How can a small helical binder grip a surface made largely of loops, where acidic side chains and polar backbone groups lie among aromatic rings and prolines? Polar groups need partners when they lose their water, while nonpolar ones benefit from being covered. This is the problem posed by a site on a DUF6881 domain-containing protein from Amycolatopsis.

Target sequence: MPSYKKVIWHHDYPDQPVLLYSETGDDGYETRKVDLYRDGRQDYADESTSIGTTFLGQEPEPALEEIAADAAFTLFVIDADEFEAVWRSALRSHRPQMSSDEVHG

Starting minibinder, 90 residues: MKKEELIAILEFFYKILKIIIKILEKKGKDKFKKSIKRLKKKKEIIKEAIKKIKEDPEMTEEEEKNYEGFIEQIKRRMVGIIEYFGKEIQ

Backbone model:
């Protein structure tokens, strides 16, 4: 039911994401997003949480051909497994650091 | 781009978002609930950016470039917002 995509955003800004992963629901709105930055930062968003400047899109997502027609973007349709791996990686990147002794259980 | 130009552009975006939100609330608050909530959040982020720029007495070239990137990202979103909701508002 959800659809998944990866978009490469071609630009030279140091503090804007270069890879944009999104999960889109049946109503056309984003439900989860991960923005990857040049320095390795992985900011994410869902309906209840937004990290940094990463926010769910305000309008329903445009058609895939509209994205593909924009020379600033390179679009890939991906599957749920690829998105979920990136999502989990982003969540891990924002967990508090814990020593191995503190992580019992 | 200089501090005053950054502020002017961001204030323009802020005003446009405020207008769009007001129109959507009149046309169908329940129909556009997700969009209105998310637009209000974006509007607040822009407002905070304007505040930070105004309060920064010595903005560096790196900071200026970062705000230019922020503006480019917002500009692309604003185009999509206007195109989509322009059709729905008709």
């Amino acid at each position: 039911m959800p659809s998944y995509k990866k978009v490469i955003w071609h630009h030279d800004y140091p503090d804007q994401p270069v890879l944009l992963y999104s999960e889109t629901g049946d109503d056309g709105y984003e439900t989860r997003k991960v923005d990857l930055y040049r320095d390795g930062r992985q900011d994410y968003a869902d309906e209840s949480t937004s990290i940094g400047t990463t926010f769910l899109g305000q309008e329903p997502e445009p058609a895939l051909e509209e994205i593909a027609a924009d020379a600033a973007f390179t679009l890939f349709v991906i599957d749920a497994d690829e998105f979920e791996a990136v999502w989990r990686s982003a969540l891990r990147s924002h967990r508090p650091q814990m020593s191995s002794d503190e992580v019992h259980g | 781009m200089k501090k005053e130009e950054l502020i002017a552009i961001l204030e323009f975006f802020y005003k446009i978002l405020k207008i769009i939100i007001k129109i959507l609330e009149k046309k169908g608050k329940d129909k556009f609930k997700k969009s209105i909530k998310r637009l209000k959040k974006k509007k607040e982020i822009i407002k905070e950016a304007i505040k930070k720029i105004k309060e920064d007495p010595e903005m560096t070239e790196e900071e200026e470039k970062n705000y230019e990137g922020f503006i480019e990202q917002i500009k692309r979103r604003m185009v999509g917002i206007i195109e989509y909701f322009g059709k729905e508002i008709q």

All structures and binding outcomes here are computer predictions, not measurements. The binder faces the target with helices 2 and 3. Each step tests one substitution against the working design, the best one so far.

Q: What does F70L do in binder helix 3?

A: Predicted binding is about the same. Phenylalanine and leucine both just graze target Gln16, so the ring seems to contribute little at this stage. Phe70 stays.

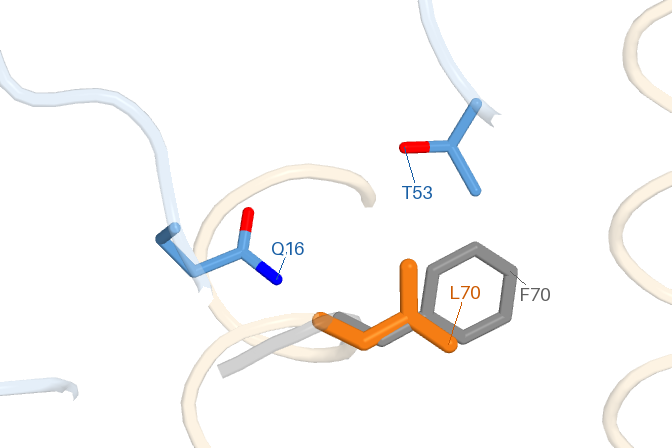
F70L beside target Gln16 and Thr53, with the old side chain gray, the new one orange and target residues blue. Each close-up shows one of several predicted models, with close polar atoms joined by dashes; the text follows the consensus of the predictions, so the two can differ.

Q: How does D56N, in a binder loop, fare?

A: It leaves predicted binding essentially unchanged. Neither the acid nor the neutral amide has a lasting contact with the target, which probably explains the indifference. Asp56 is retained.

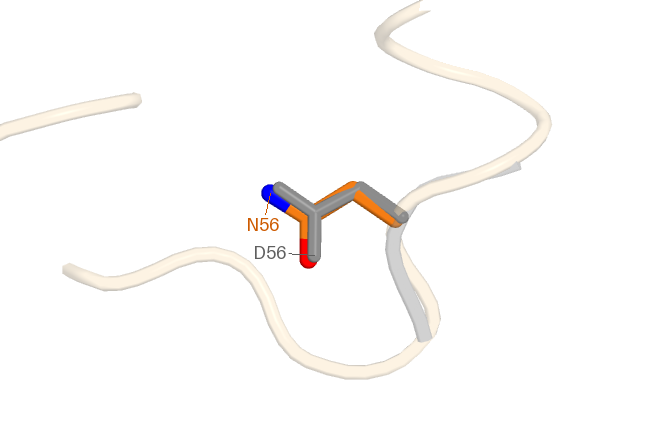
D56N, with no target residue near enough to draw.

Q: What follows from Y84R, late in helix 3?

A: Predicted binding is weaker. Binder Tyr84 rests against target Glu59 and Pro60, and arginine may be a poor substitute for its flat ring. The variant cannot be placed reliably on the target, however, so its contacts are uncertain. Tyr84 stays.

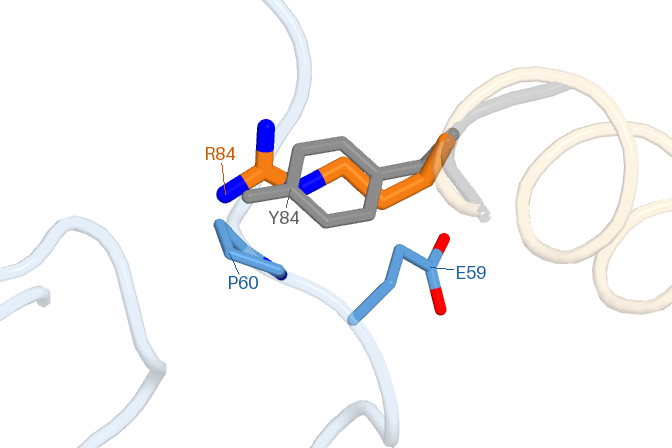
Y84R laid onto the earlier design's pose, beside target Glu59 and Pro60.

Q: What happens with K42M in helix 2?

A: The variant is predicted to bind much more tightly. Binder Lys42 only brushes target Gln58, whereas methionine settles against both Gln58 and Phe55. A flexible, uncharged side chain plausibly covers that aromatic ring without the cost of burying a charge. Elsewhere, binder Arg38 meets target Tyr29, binder Phe70 meets target Thr53, and binder Gln73 hydrogen-bonds to target Gln16. K42M enters the working design.

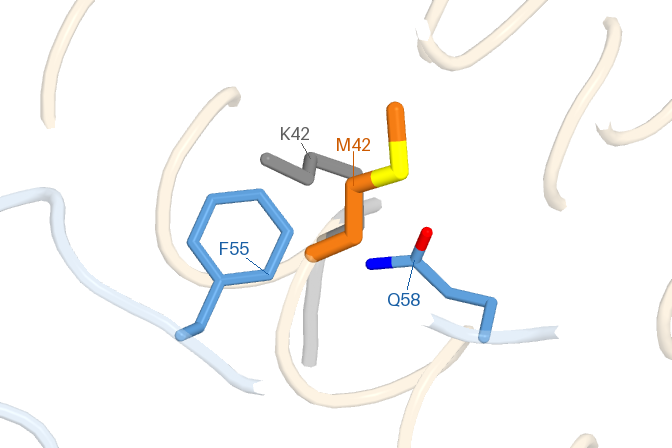
K42M with target Phe55 and Gln58.

Q: How does R77Q in helix 3 affect the complex?

A: It is predicted to destabilize the complex severely. Binder Arg77 lies against target Phe55 and hydrogen-bonds to its backbone and to target Gln58. Glutamine keeps only the packing, and binder Met42 loses touch with target Gln58. These losses apparently outweigh both relief from the nearby positive charge of target Lys33 and new contacts along target Pro14 to Gln16. Arg77 remains.

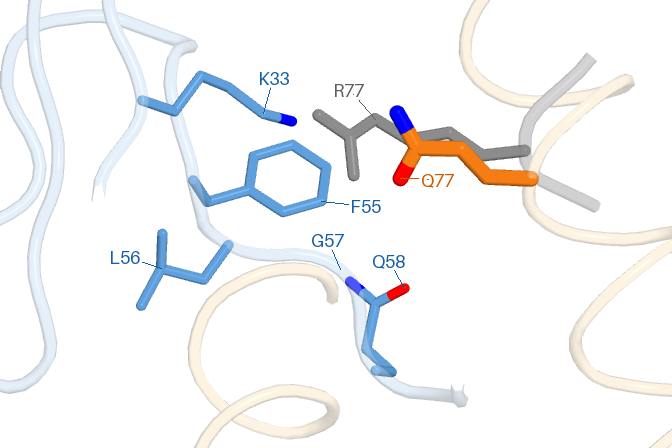
R77Q with target Lys33 and Phe55 through Gln58.

Q: What comes of I74L in helix 3?

A: Predicted binding hardly moves. Either isomer only skims target Phe55, so shifting the side chain's branch seems to matter little. The working design keeps Ile74.

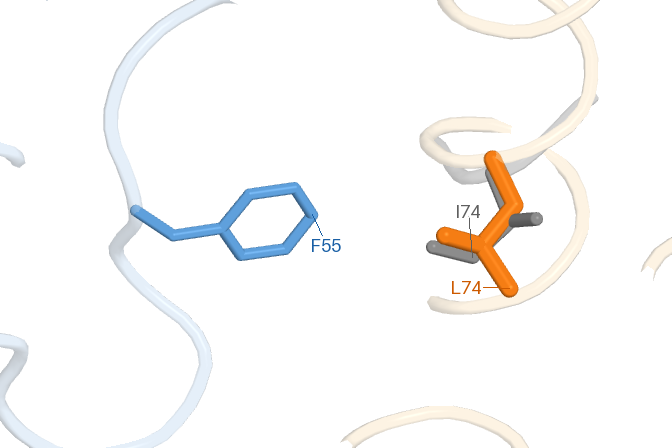
I74L beside target Phe55.

Q: What is the effect of Y84M in helix 3?

A: This is a far poorer predicted binder. Methionine still touches target Glu59 and Pro60, as tyrosine does, so the contacts alone do not explain the drop. Aromatic rings often stack well on proline, which could be why neither methionine nor arginine matches Tyr84. The substitution is dropped.

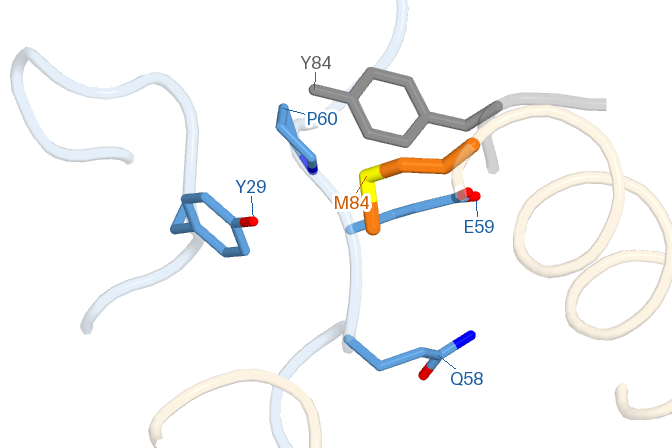
Y84M with target Tyr29, Gln58, Glu59 and Pro60.

Q: And R77K, in the same helix?

A: It is predicted to weaken binding. Lysine preserves the charge and the contact with target Phe55, but lacks arginine's hydrogen bonds to the Phe55 backbone and target Gln58. Together with R77Q, this suggests that the position needs the reach and hydrogen-bond donors of arginine's guanidinium group. Arg77 is kept.

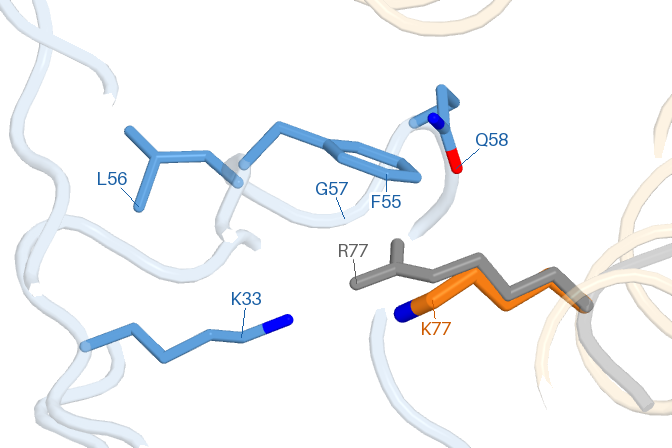
R77K with target Lys33 and Phe55 through Gln58.

Q: What does R38A do in helix 2?

A: Predicted binding is much weaker. Binder Arg38 forms a salt bridge with target Glu47, hydrogen-bonds to the target backbone at Glu30 and Gly57, and lies against target Tyr29, Leu56 and Gln58. Alanine retains only the Gln58 contact. Binder Lys37 also loses its salt bridge to target Glu47, and binder Arg77 its bond to the target Phe55 backbone. Arg38 appears to anchor this region, and it stays.

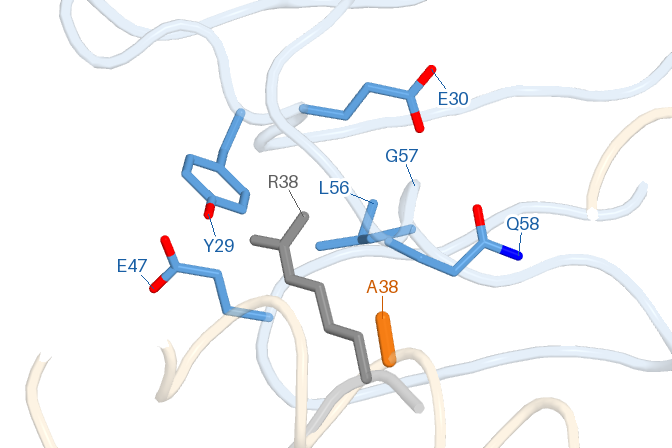
R38A with target Tyr29, Glu30, Glu47 and Leu56 through Gln58.

Q: How does K34Y in helix 2 turn out?

A: The variant is predicted to bind more weakly. Binder Lys34 pairs with the negative charge of target Asp27 and leans on target Tyr29. Tyrosine gives up both to touch target Glu47, and neutral packing probably cannot repay the lost salt bridge. Lys34 is retained.

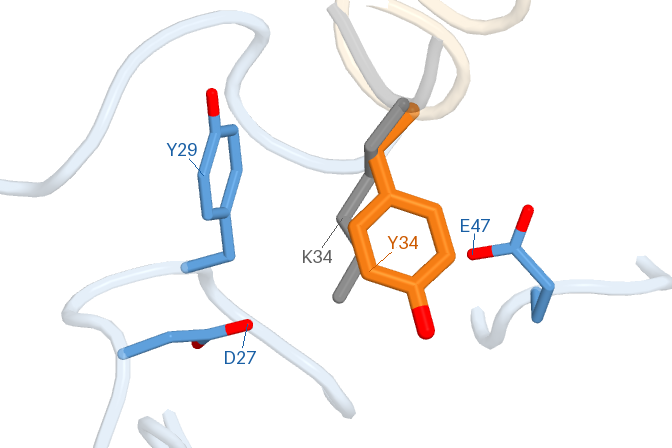
K34Y with target Asp27, Tyr29 and Glu47.

Q: What about R76A in helix 3?

A: It gives a poorer predicted binder. Binder Arg76 rests on target Trp9 and forms a salt bridge with target Asp70. Alanine, short and uncharged, sustains neither interaction, which likely accounts for the result. Arg76 stays.

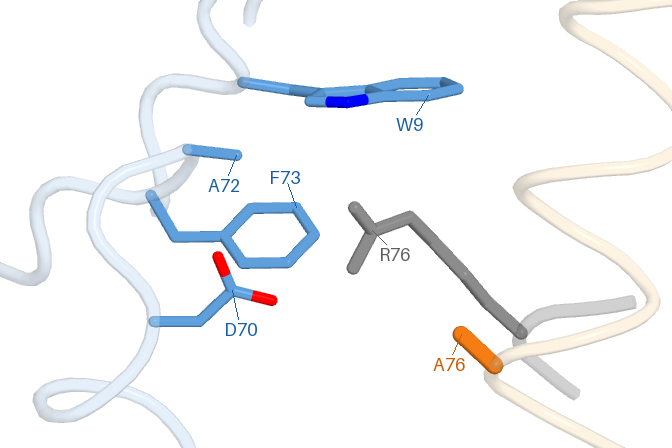
R76A with target Trp9, Asp70, Ala72 and Phe73.

Q: What happens with Q73R in helix 3?

A: It is predicted to strengthen binding greatly. Binder Gln73 touches target Trp9 and hydrogen-bonds to target Gln16. Arginine keeps these interactions, reaches target Pro17, and hydrogen-bonds to the side chain and backbone of target Thr53. Its length and extra donors seem to let it bridge separate target loops. Other contacts shift too: binder Lys65 gains a hydrogen bond to the target Asp12 backbone, while binder Arg77 loses its bond to the target Phe55 backbone. Q73R joins K42M in the working design.

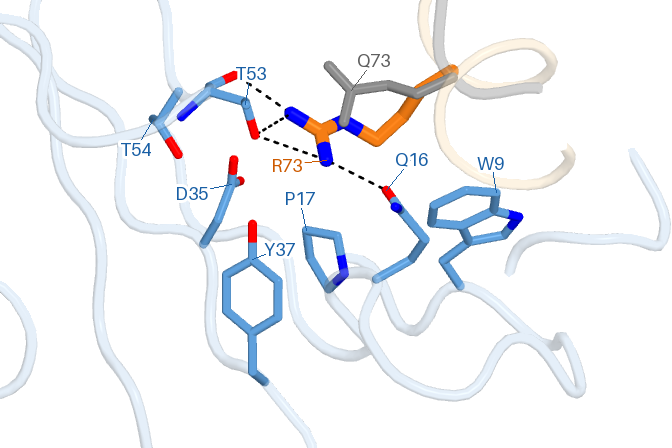
Q73R with target Trp9, Gln16, Pro17, Asp35, Tyr37, Thr53 and Thr54.

Q: With binder Arg73 in place, what does R77Q do?

A: Predicted binding is again far weaker. Binder Arg77 now forms a salt bridge with target Glu59 while lying against target Phe55, and glutamine preserves only the Phe55 contact. Arginine's polar partners differ between the two backgrounds, but in both, packing alone appears insufficient. Arg77 remains.

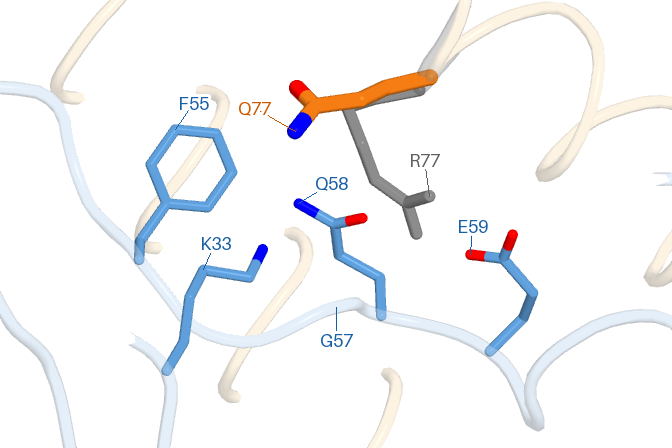
R77Q with target Lys33, Phe55, Gly57, Gln58 and Glu59.

Q: How does K37I in helix 2 fare?

A: Predicted binding holds roughly level. Binder Lys37 now hydrogen-bonds to the backbone of target Glu47, whereas isoleucine finds no consistent partner. That bond looks dispensable, but with no clear gain, Lys37 stays.

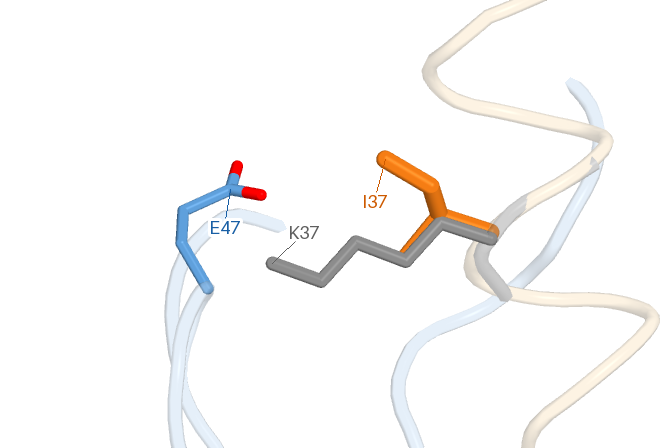
K37I beside target Glu47.

Q: What comes of N66K, early in helix 3?

A: The variant is a comparable predicted binder. Binder Asn66 lies along target Pro14, Asp15 and Gln16, hydrogen-bonding to the latter two. Lysine merely rests against Asp15. The contacts do not explain why this loss is tolerated, though attraction to the acidic loop might compensate. Asn66 is kept.

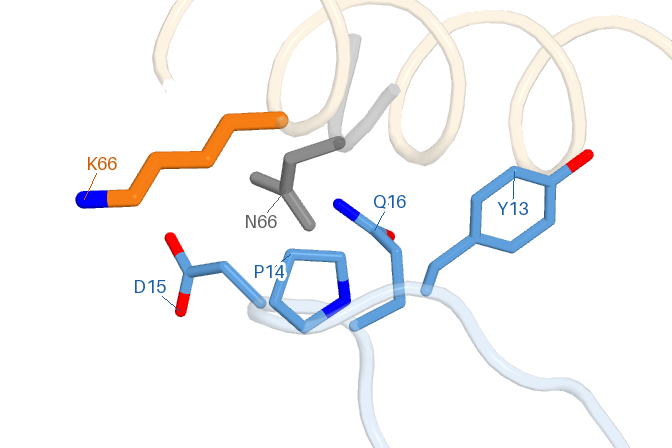
N66K with target Tyr13 through Gln16.

Q: What is the effect of R38W in helix 2?

A: It is predicted to destabilize the complex greatly. Tryptophan presses against target Asp46, Glu47, Leu56 and Gln58, but loses arginine's salt bridge to Glu47 and its hydrogen bonds to the target backbone at Glu30 and Gly57. Since small alanine and bulky tryptophan both fall far short, those polar interactions are probably what matters. Arg38 stays.

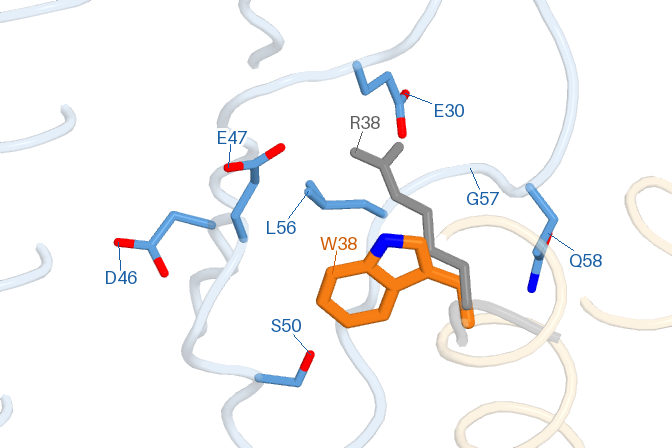
R38W with target Glu30, Asp46, Glu47, Ser50 and Leu56 through Gln58.

The best design overall is K42M/Q73R, which is predicted to bind far more tightly than the starting design and has a confidently modelled interface.

Final sequence: MKKEELIAILEFFYKILKIIIKILEKKGKDKFKKSIKRLKKMKEIIKEAIKKIKEDPEMTEEEEKNYEGFIERIKRRMVGIIEYFGKEIQ

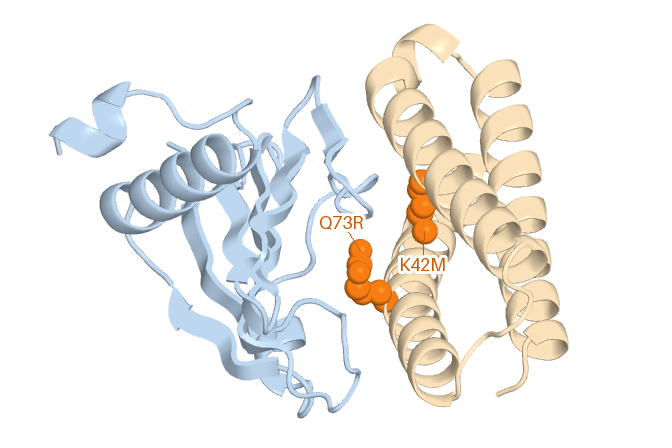
The whole final complex, with the target pale blue, the binder pale orange and the K42M/Q73R side chains as orange spheres.

For this target, the predictions favor long, positively charged hydrogen-bond donors combined with well-placed nonpolar packing. On binder helix 2, they favor Arg38 for target Glu47 and the nearby backbone, Lys34 for target Asp27, and nonpolar Met42 against target Phe55. On helix 3, they favor Arg73 between target Gln16 and Thr53, Arg76 at target Asp70, Arg77 by target Phe55 and Glu59, and aromatic Tyr84 against target Pro60.

Binder positions 37, 56, 66, 70 and 74 each tolerate the one substitution tried. The predictions argue against trading the charged anchors for neutral side chains, whether small or bulky, and against giving up the ring at 84. They also caution against relying on positive charge alone, since lysine does not replace arginine at 77, arginine does not replace tyrosine at 84, and position 42 does better with methionine than with lysine.